Target, a peptidase S24/S26A/S26B/S26C domain-containing protein from Oscillospiraceae: MLLADYLGVTTSELLGETQGISPSGVRIPVLGTIPAGIPLDAIEDILDWEEIPAAWTTGDRQYFGLRVRGDSMYPRYLDGDTVILQKETTCESGDDCAVLVNGAEATLKQVMIKGDGSLELRPANPAYPPRTYSPAEIESIPVQIIGVVVELRRKIK

Starting binder, a 66-residue minibinder: SRAELYARYKAALRRFANGEVDIEEAFRVIREAAREYPDDANARFSYRQARRNVERQEEERRRARQ

The site combines hydrophobic strand residues of the target (I113, L119, I145) with a polar stretch from E88 to S93, flanked by acidic D60 and E139. The binder meets it with helices 1 and 3. All structures and binding effects described here are computed rather than measured. Each candidate is compared with the parent, the best design so far, and its changes are carried forward only if it improves on that parent.

## Candidate 1

In the R48->Y + N53->Q variant, the binder's predicted hold on the target is stronger. In helix 3, R48 only grazes target G117, whereas the tyrosine packs against target E139. Q53 still lies against target T89 but gives up the asparagine's hydrogen bond. Binder R44 loses its bond to target G115, while Q49 and R52 gain bonds to the target backbone at V143, E139 and I141. Better seating of the helix may explain the gain, and this candidate becomes the parent.

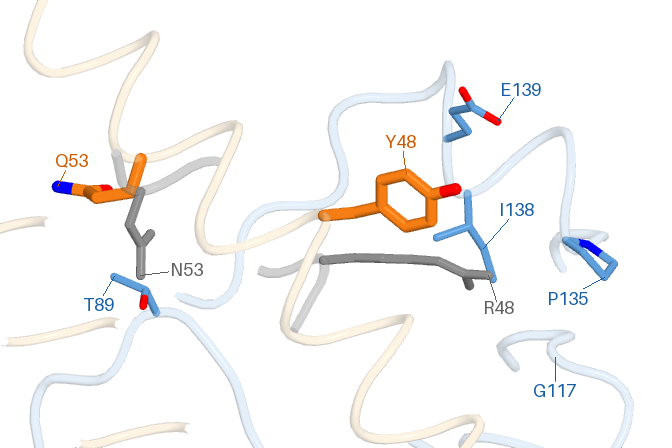
R48->Y + N53->Q near target T89, G117 and E139, with old side chains gray, new ones orange and target residues blue. The close-ups each come from a single predicted structure, whose polar contacts are dashed; the discussion ignores those that don't recur across predictions.

## Candidate 2

R14->H + F45->Y is predicted to strongly disfavor binding, and no reliable pose emerges. Binder R14 has no lasting target contact in the parent, but F45, in helix 3, rests on target I113, L119 and I145. Tyrosine adds a hydroxyl that may be costly to bury among these hydrocarbons, although the pair does not isolate that effect.

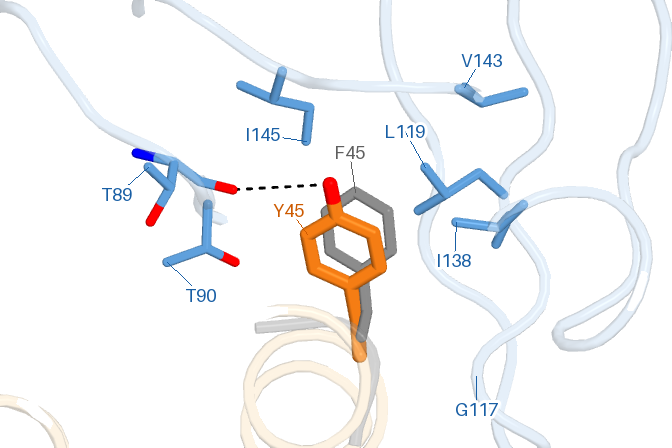
F45->Y with target T90, L119, I138 and I145.

## Candidate 3

The modelled grip of the Y37->H + F45->L + R52->I variant loosens sharply, leaving its placement uncertain. Binder Y37 is a loop residue without a persistent target contact. Leucine at 45 stays hydrophobic but lacks the ring's broad face, and isoleucine at 52 cannot make the arginine's hydrogen bonds to the backbone of target I138, E139 and I141. Either loss could matter.

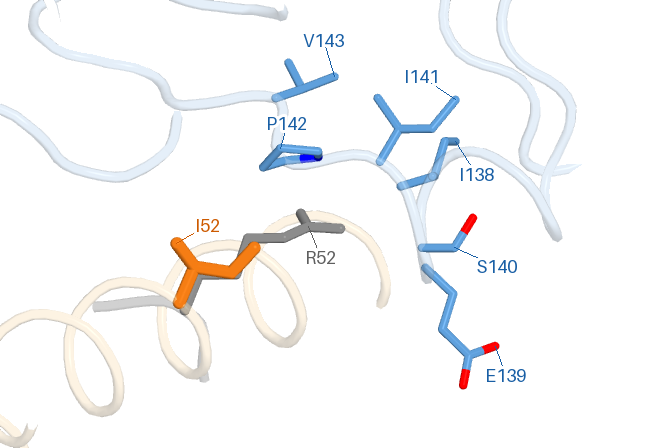
R52->I near target I138, E139, I141 and P142, with the variant laid onto the parent's pose.

## Candidate 4

Applied to this binder, A17->D + F45->L + Y48->R is predicted to be highly detrimental, again with no dependable pose. The changes add a charge at a noncontacting position in helix 1, remove the tyrosine that lies against target E139, and shrink the hydrophobic side chain at 45. The recurrence of F45->L raises suspicion of that change.

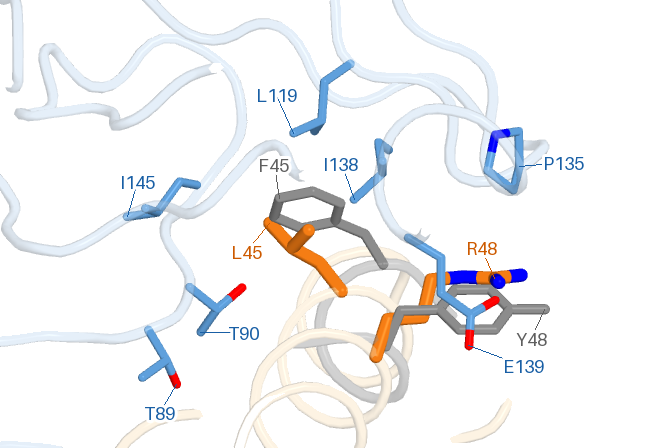
F45->L + Y48->R with target L119, I138, E139 and I145.

## Candidate 5

Engineered into the parent, Y6->R + N42->H + F45->L greatly loosens predicted binding. In the parent, binder Y6 packs against target T90 and E92 and hydrogen bonds to E92, while binder N42 bonds to the backbone of target C91 and S93. These contacts and the hydrophobic one at 45 are all disturbed together, and the model finds no convincing arrangement.

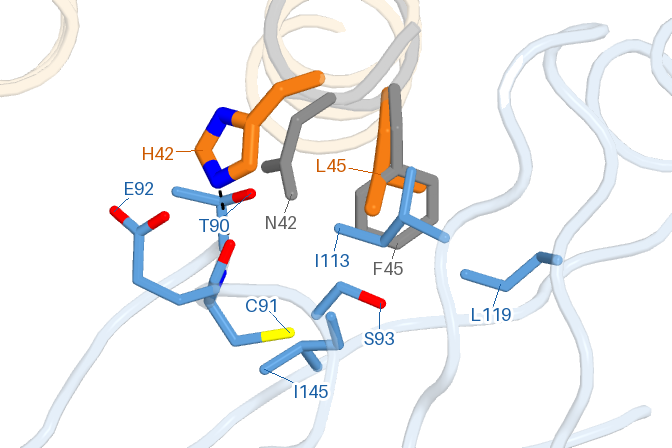
F45->L + N42->H with target C91, E92, S93, I113 and L119.

## Candidate 6

In the Y6->R + N42->H + Y48->R variant, the computed hold is far weaker and the pose is unresolved. Binder F45 is intact, so keeping the ring is not sufficient. One possible cause is position 42, where a bulkier histidine may not reproduce the small amide's bonds to the target backbone, but two contacting tyrosines are also removed.

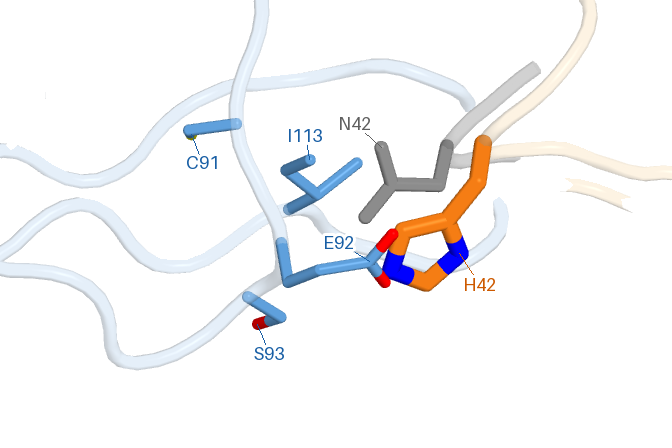
N42->H with target C91, E92, S93 and I113.

## Candidate 7

R2->H + F45->V is expected to disfavor binding severely, and the binder finds no well-defined position. Histidine, mostly uncharged, is a poor substitute in the salt bridge from binder R2 to target E92. Valine is probably too short to span target I113, L119 and I145 as phenylalanine does.

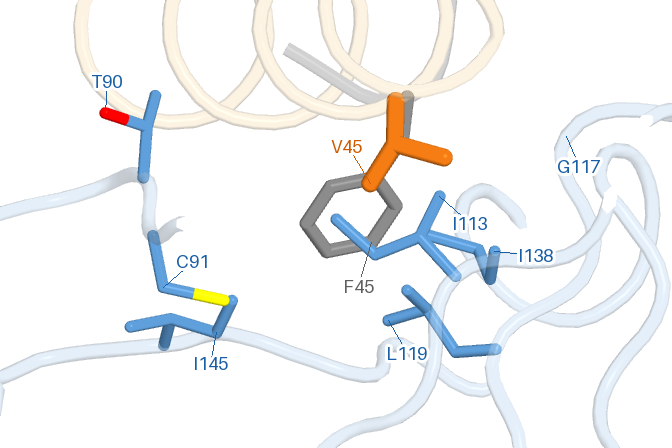
F45->V with target I113, L119, I138 and I145.

## Candidate 8

The predicted grip of the Y48->R + R56->P variant loosens greatly. The arginine at 48 leaves target E139 and merely brushes G117, and proline loses R56's packing against target Q144. The binder shifts, and its Y6 parts from target T90 and E92. Proline lacks the backbone NH that a helix needs, so distortion of helix 3 is a plausible cause.

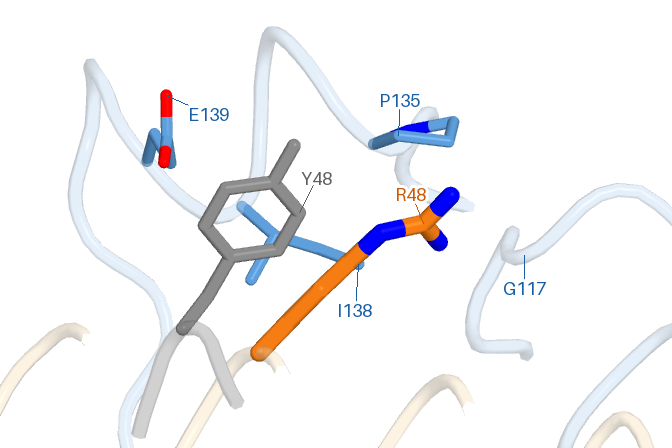
Y48->R with target G117, P135, I138 and E139.

## Candidate 9

Applied to the parent, Y6->R + Y48->R + R52->I is predicted to be beneficial. Binder R6 forms a salt bridge with target E92, and K10 switches from target E88 to join it as R2 lets go. R48 now packs against target E139, as the tyrosine did. I52 trades backbone hydrogen bonds for packing on target I138, P142 and Q144, a surface that suits a branched hydrocarbon.

The credit cannot be divided, but all three changes are carried into the new parent. Each has appeared in poorer candidates, which now points toward their companions at 42, 45 and 56.

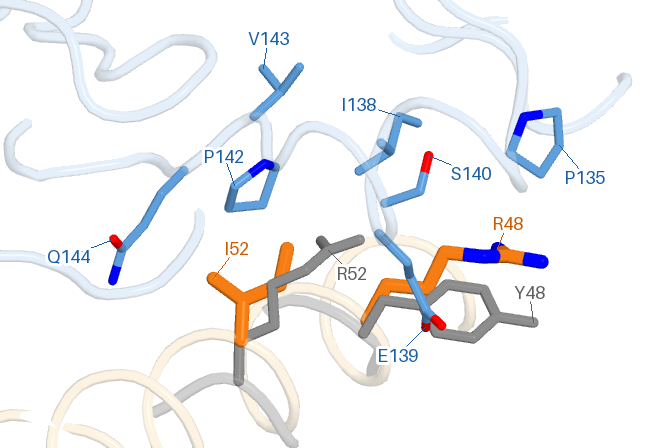
R52->I + Y48->R with target I138, E139, P142 and Q144.

## Candidate 10

Introducing A17->D + E60->R loosens modelled binding substantially. Binder E60 only skims target P39, and neither new side chain makes a lasting contact. Helix 1 does rearrange: K10 moves from target E92 back to E88, and R14 loses its bond to the backbone of target G59. The direct contacts of the changed residues do not explain so large a loss.

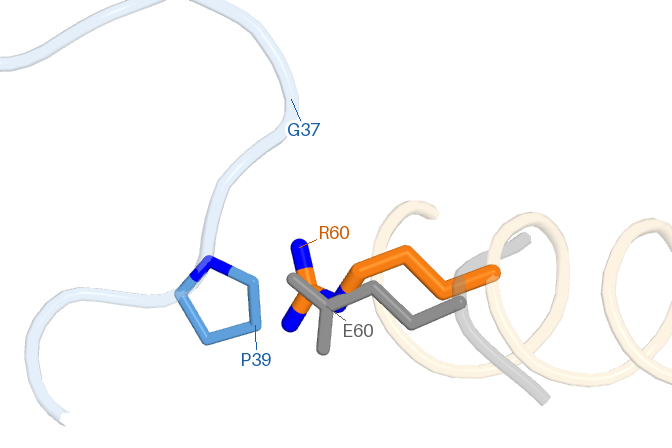
Binder E60->R with target G37 and P39.

## Candidate 11

In the A17->D + N42->H variant, the predicted hold is much weaker. Binder H42 packs against target E92 and I113 and bonds to the backbone of S93, replacing the asparagine's bond to C91. D17 again stays clear of the target, and binder K10 and R14 lose the same bonds as in candidate 10. The histidine's new contacts evidently do not rescue the pair.

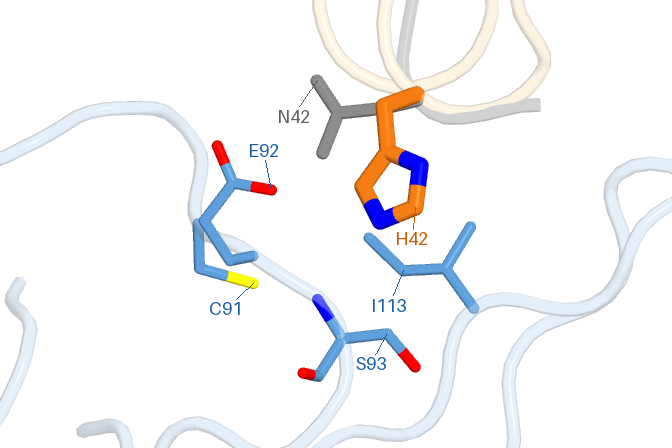
N42->H with target C91, E92, S93 and I113.

## Candidate 12

A17->D + A33->L + R51->K disfavors binding in the model. Binder L33, in helix 2, makes no sustained target contact, and K51 preserves the salt bridge with target E139. The same helix 1 bonds disappear, suggesting an indirect cost of aspartate at 17, which is a poor helix former. The loss is smaller than in candidates 10 and 11, so their other changes may add costs of their own.

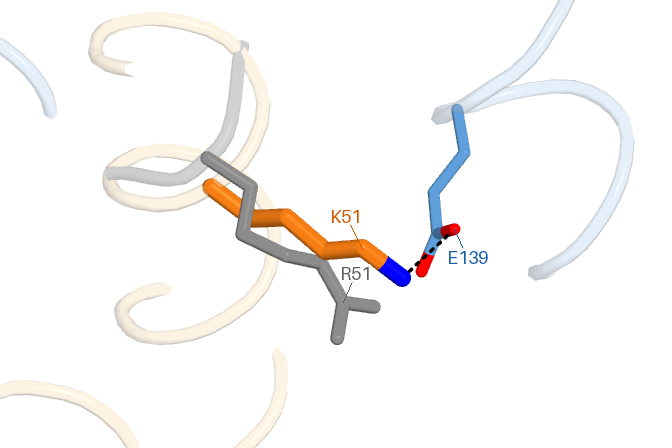
R51->K with target E139.

## Candidate 13

The computed grip of the E20->G + R51->E variant loosens markedly. Glycine removes a like-charge encounter between the binder's loop and target D60, though it also adds flexibility. Glutamate at 51 abolishes the salt bridge with target E139 and would be repelled by that residue, making the charge reversal the likelier cause.

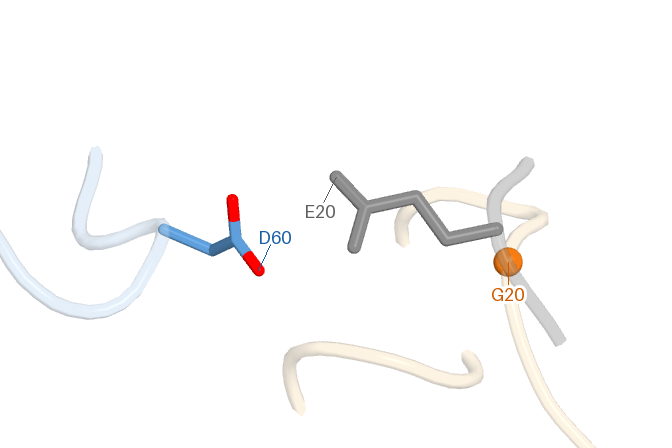
E20->G with target D60.

## Candidate 14

For this binder, N42->D + R44->K + R63->H is predicted to be very detrimental. Aspartate cannot donate the asparagine's hydrogen bond to the backbone of target C91, and it brings negative charge toward an acidic stretch. The shorter lysine loses R44's bond to the backbone of target G115, while H63 gives up only a glancing contact with target G37. The two lost bonds offer the simplest explanation.

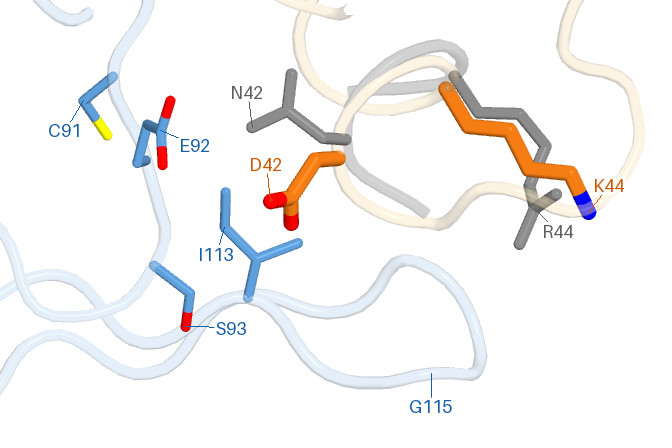
N42->D + R44->K with target C91, E92, S93 and G115.

## Candidate 15

Engineered into the parent, R14->L + R51->F is predicted to loosen binding greatly. Binder R14 now has a salt bridge with target E88 and a bond to the backbone of G59, despite lying near positive target R61. R51 pairs with target E139. Neither hydrophobic replacement holds a contact, and the pose shifts, consistent with these arginines helping to orient the binder.

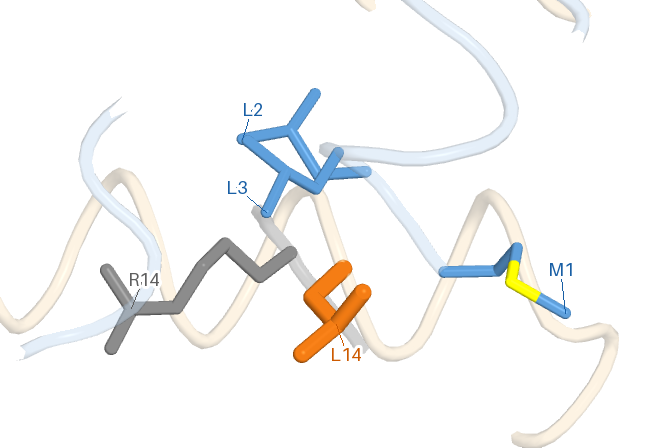
R14->L near target M1, L2 and L3, with the parent laid onto the new pose.

## Candidate 16

In the E20->K + A41->E variant, the predicted hold is essentially unchanged. Binder K20 turns the repulsion from target D60 into a salt bridge, and E41 extends the packing on target G115 to G117. Elsewhere, binder N42 loses its bond to target C91 and Q49 leaves target T89. Gains and losses may cancel, and the parent stays.

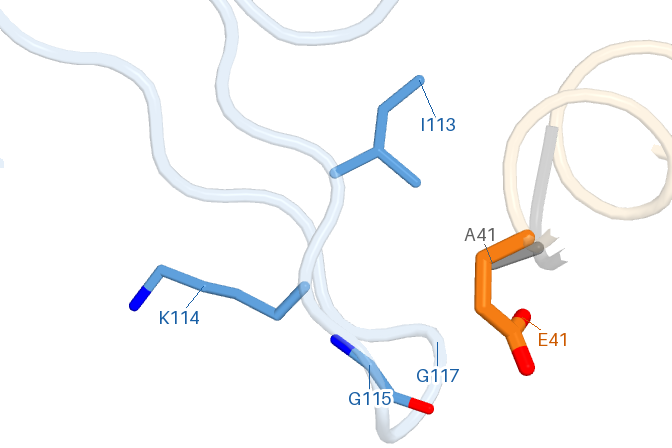
A41->E with target I113, K114, G115 and G117.

## Candidate 17

R8->E + Q53->L + R56->I has a roughly neutral influence on computed binding. Binder position 8 makes no regular target contact with either charge. L53 keeps the packing against target T89, while I56 only just reaches target Q144. Both hydrogen bonds to Q144 vanish, so they appear dispensable here. The parent is retained.

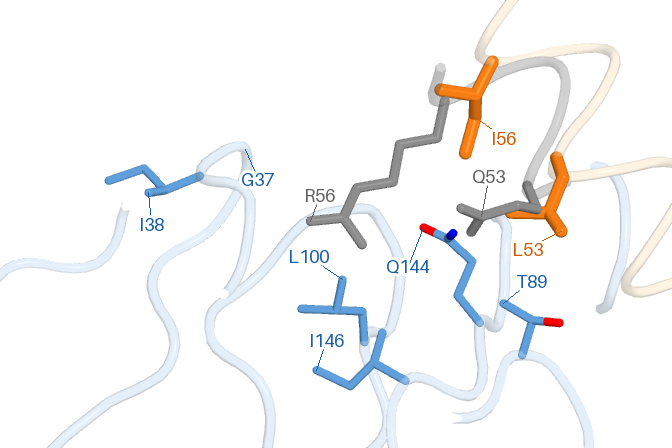
R56->I + Q53->L with target T89, L100, Q144 and I146.

## Candidate 18

The modelled grip of the R15->T + S46->R + I52->L variant loosens drastically, with no credible pose. Binder R15 has only a marginal contact with target D60, and leucine reshapes the side chain lying on target I138, P142 and Q144. Binder S46 packs against and hydrogen bonds to target T90, where a long arginine may simply not fit.

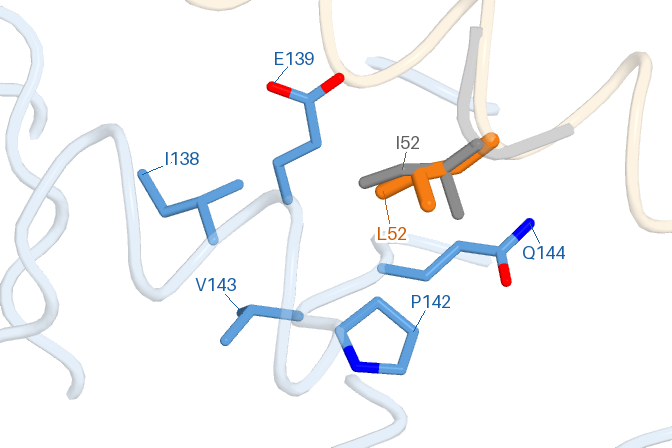
I52->L with target I138, P142, V143 and Q144.

## Candidate 19

Applied to the parent, K10->V + E20->D + R56->I is predicted to be strongly detrimental. Valine loses binder K10's packing on target T90 and its salt bridge with E92. D20 withdraws from target D60, and I56 packs against target Q144 without a hydrogen bond. Because R56->I is tolerated in candidate 17, the lost lysine is the leading suspect.

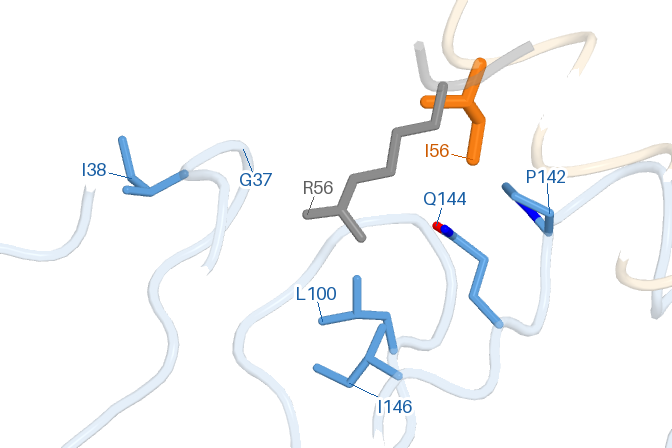
R56->I with target L100, P142, Q144 and I146.

## The resulting design

Candidate 9 is the best overall, with a confidently modelled interface and far better predicted binding than the start. Its net changes are Y6->R + R52->I + N53->Q, since position 48 has returned to arginine.

Final sequence: SRAELRARYKAALRRFANGEVDIEEAFRVIREAAREYPDDANARFSYRQARIQVERQEEERRRARQ

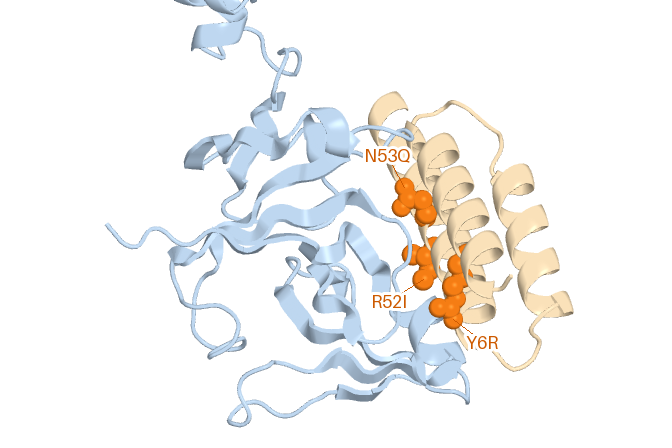
The final complex, with the target pale blue, the binder pale orange and side chains that differ from the start as orange spheres.

The predictions favor a hydrophobic center on helix 3, with binder F45 on target I113, L119 and I145, and I52 on target I138, P142 and Q144. Around it they favor compact polar side chains, N42 toward the backbone of target C91 and S46 against target T90, with Q49 and R44 bonding to the backbone at target V143, I145 and G115. At the acidic rim they favor positive residues: binder R6 and K10 for target E92, R14 for E88, and R51 for E139. Binder positions 53 and 56 accept hydrophobic replacements, and a new salt bridge to target D60 brings no net gain in the pair tested.

Since every candidate combines changes, the cautions are inferences. The predictions argue against replacing binder F45 with tyrosine, leucine or valine, enlarging S46, putting histidine or aspartate at 42, introducing aspartate at 17 or proline into helix 3, and removing the positive charge at 10, 14 or 51.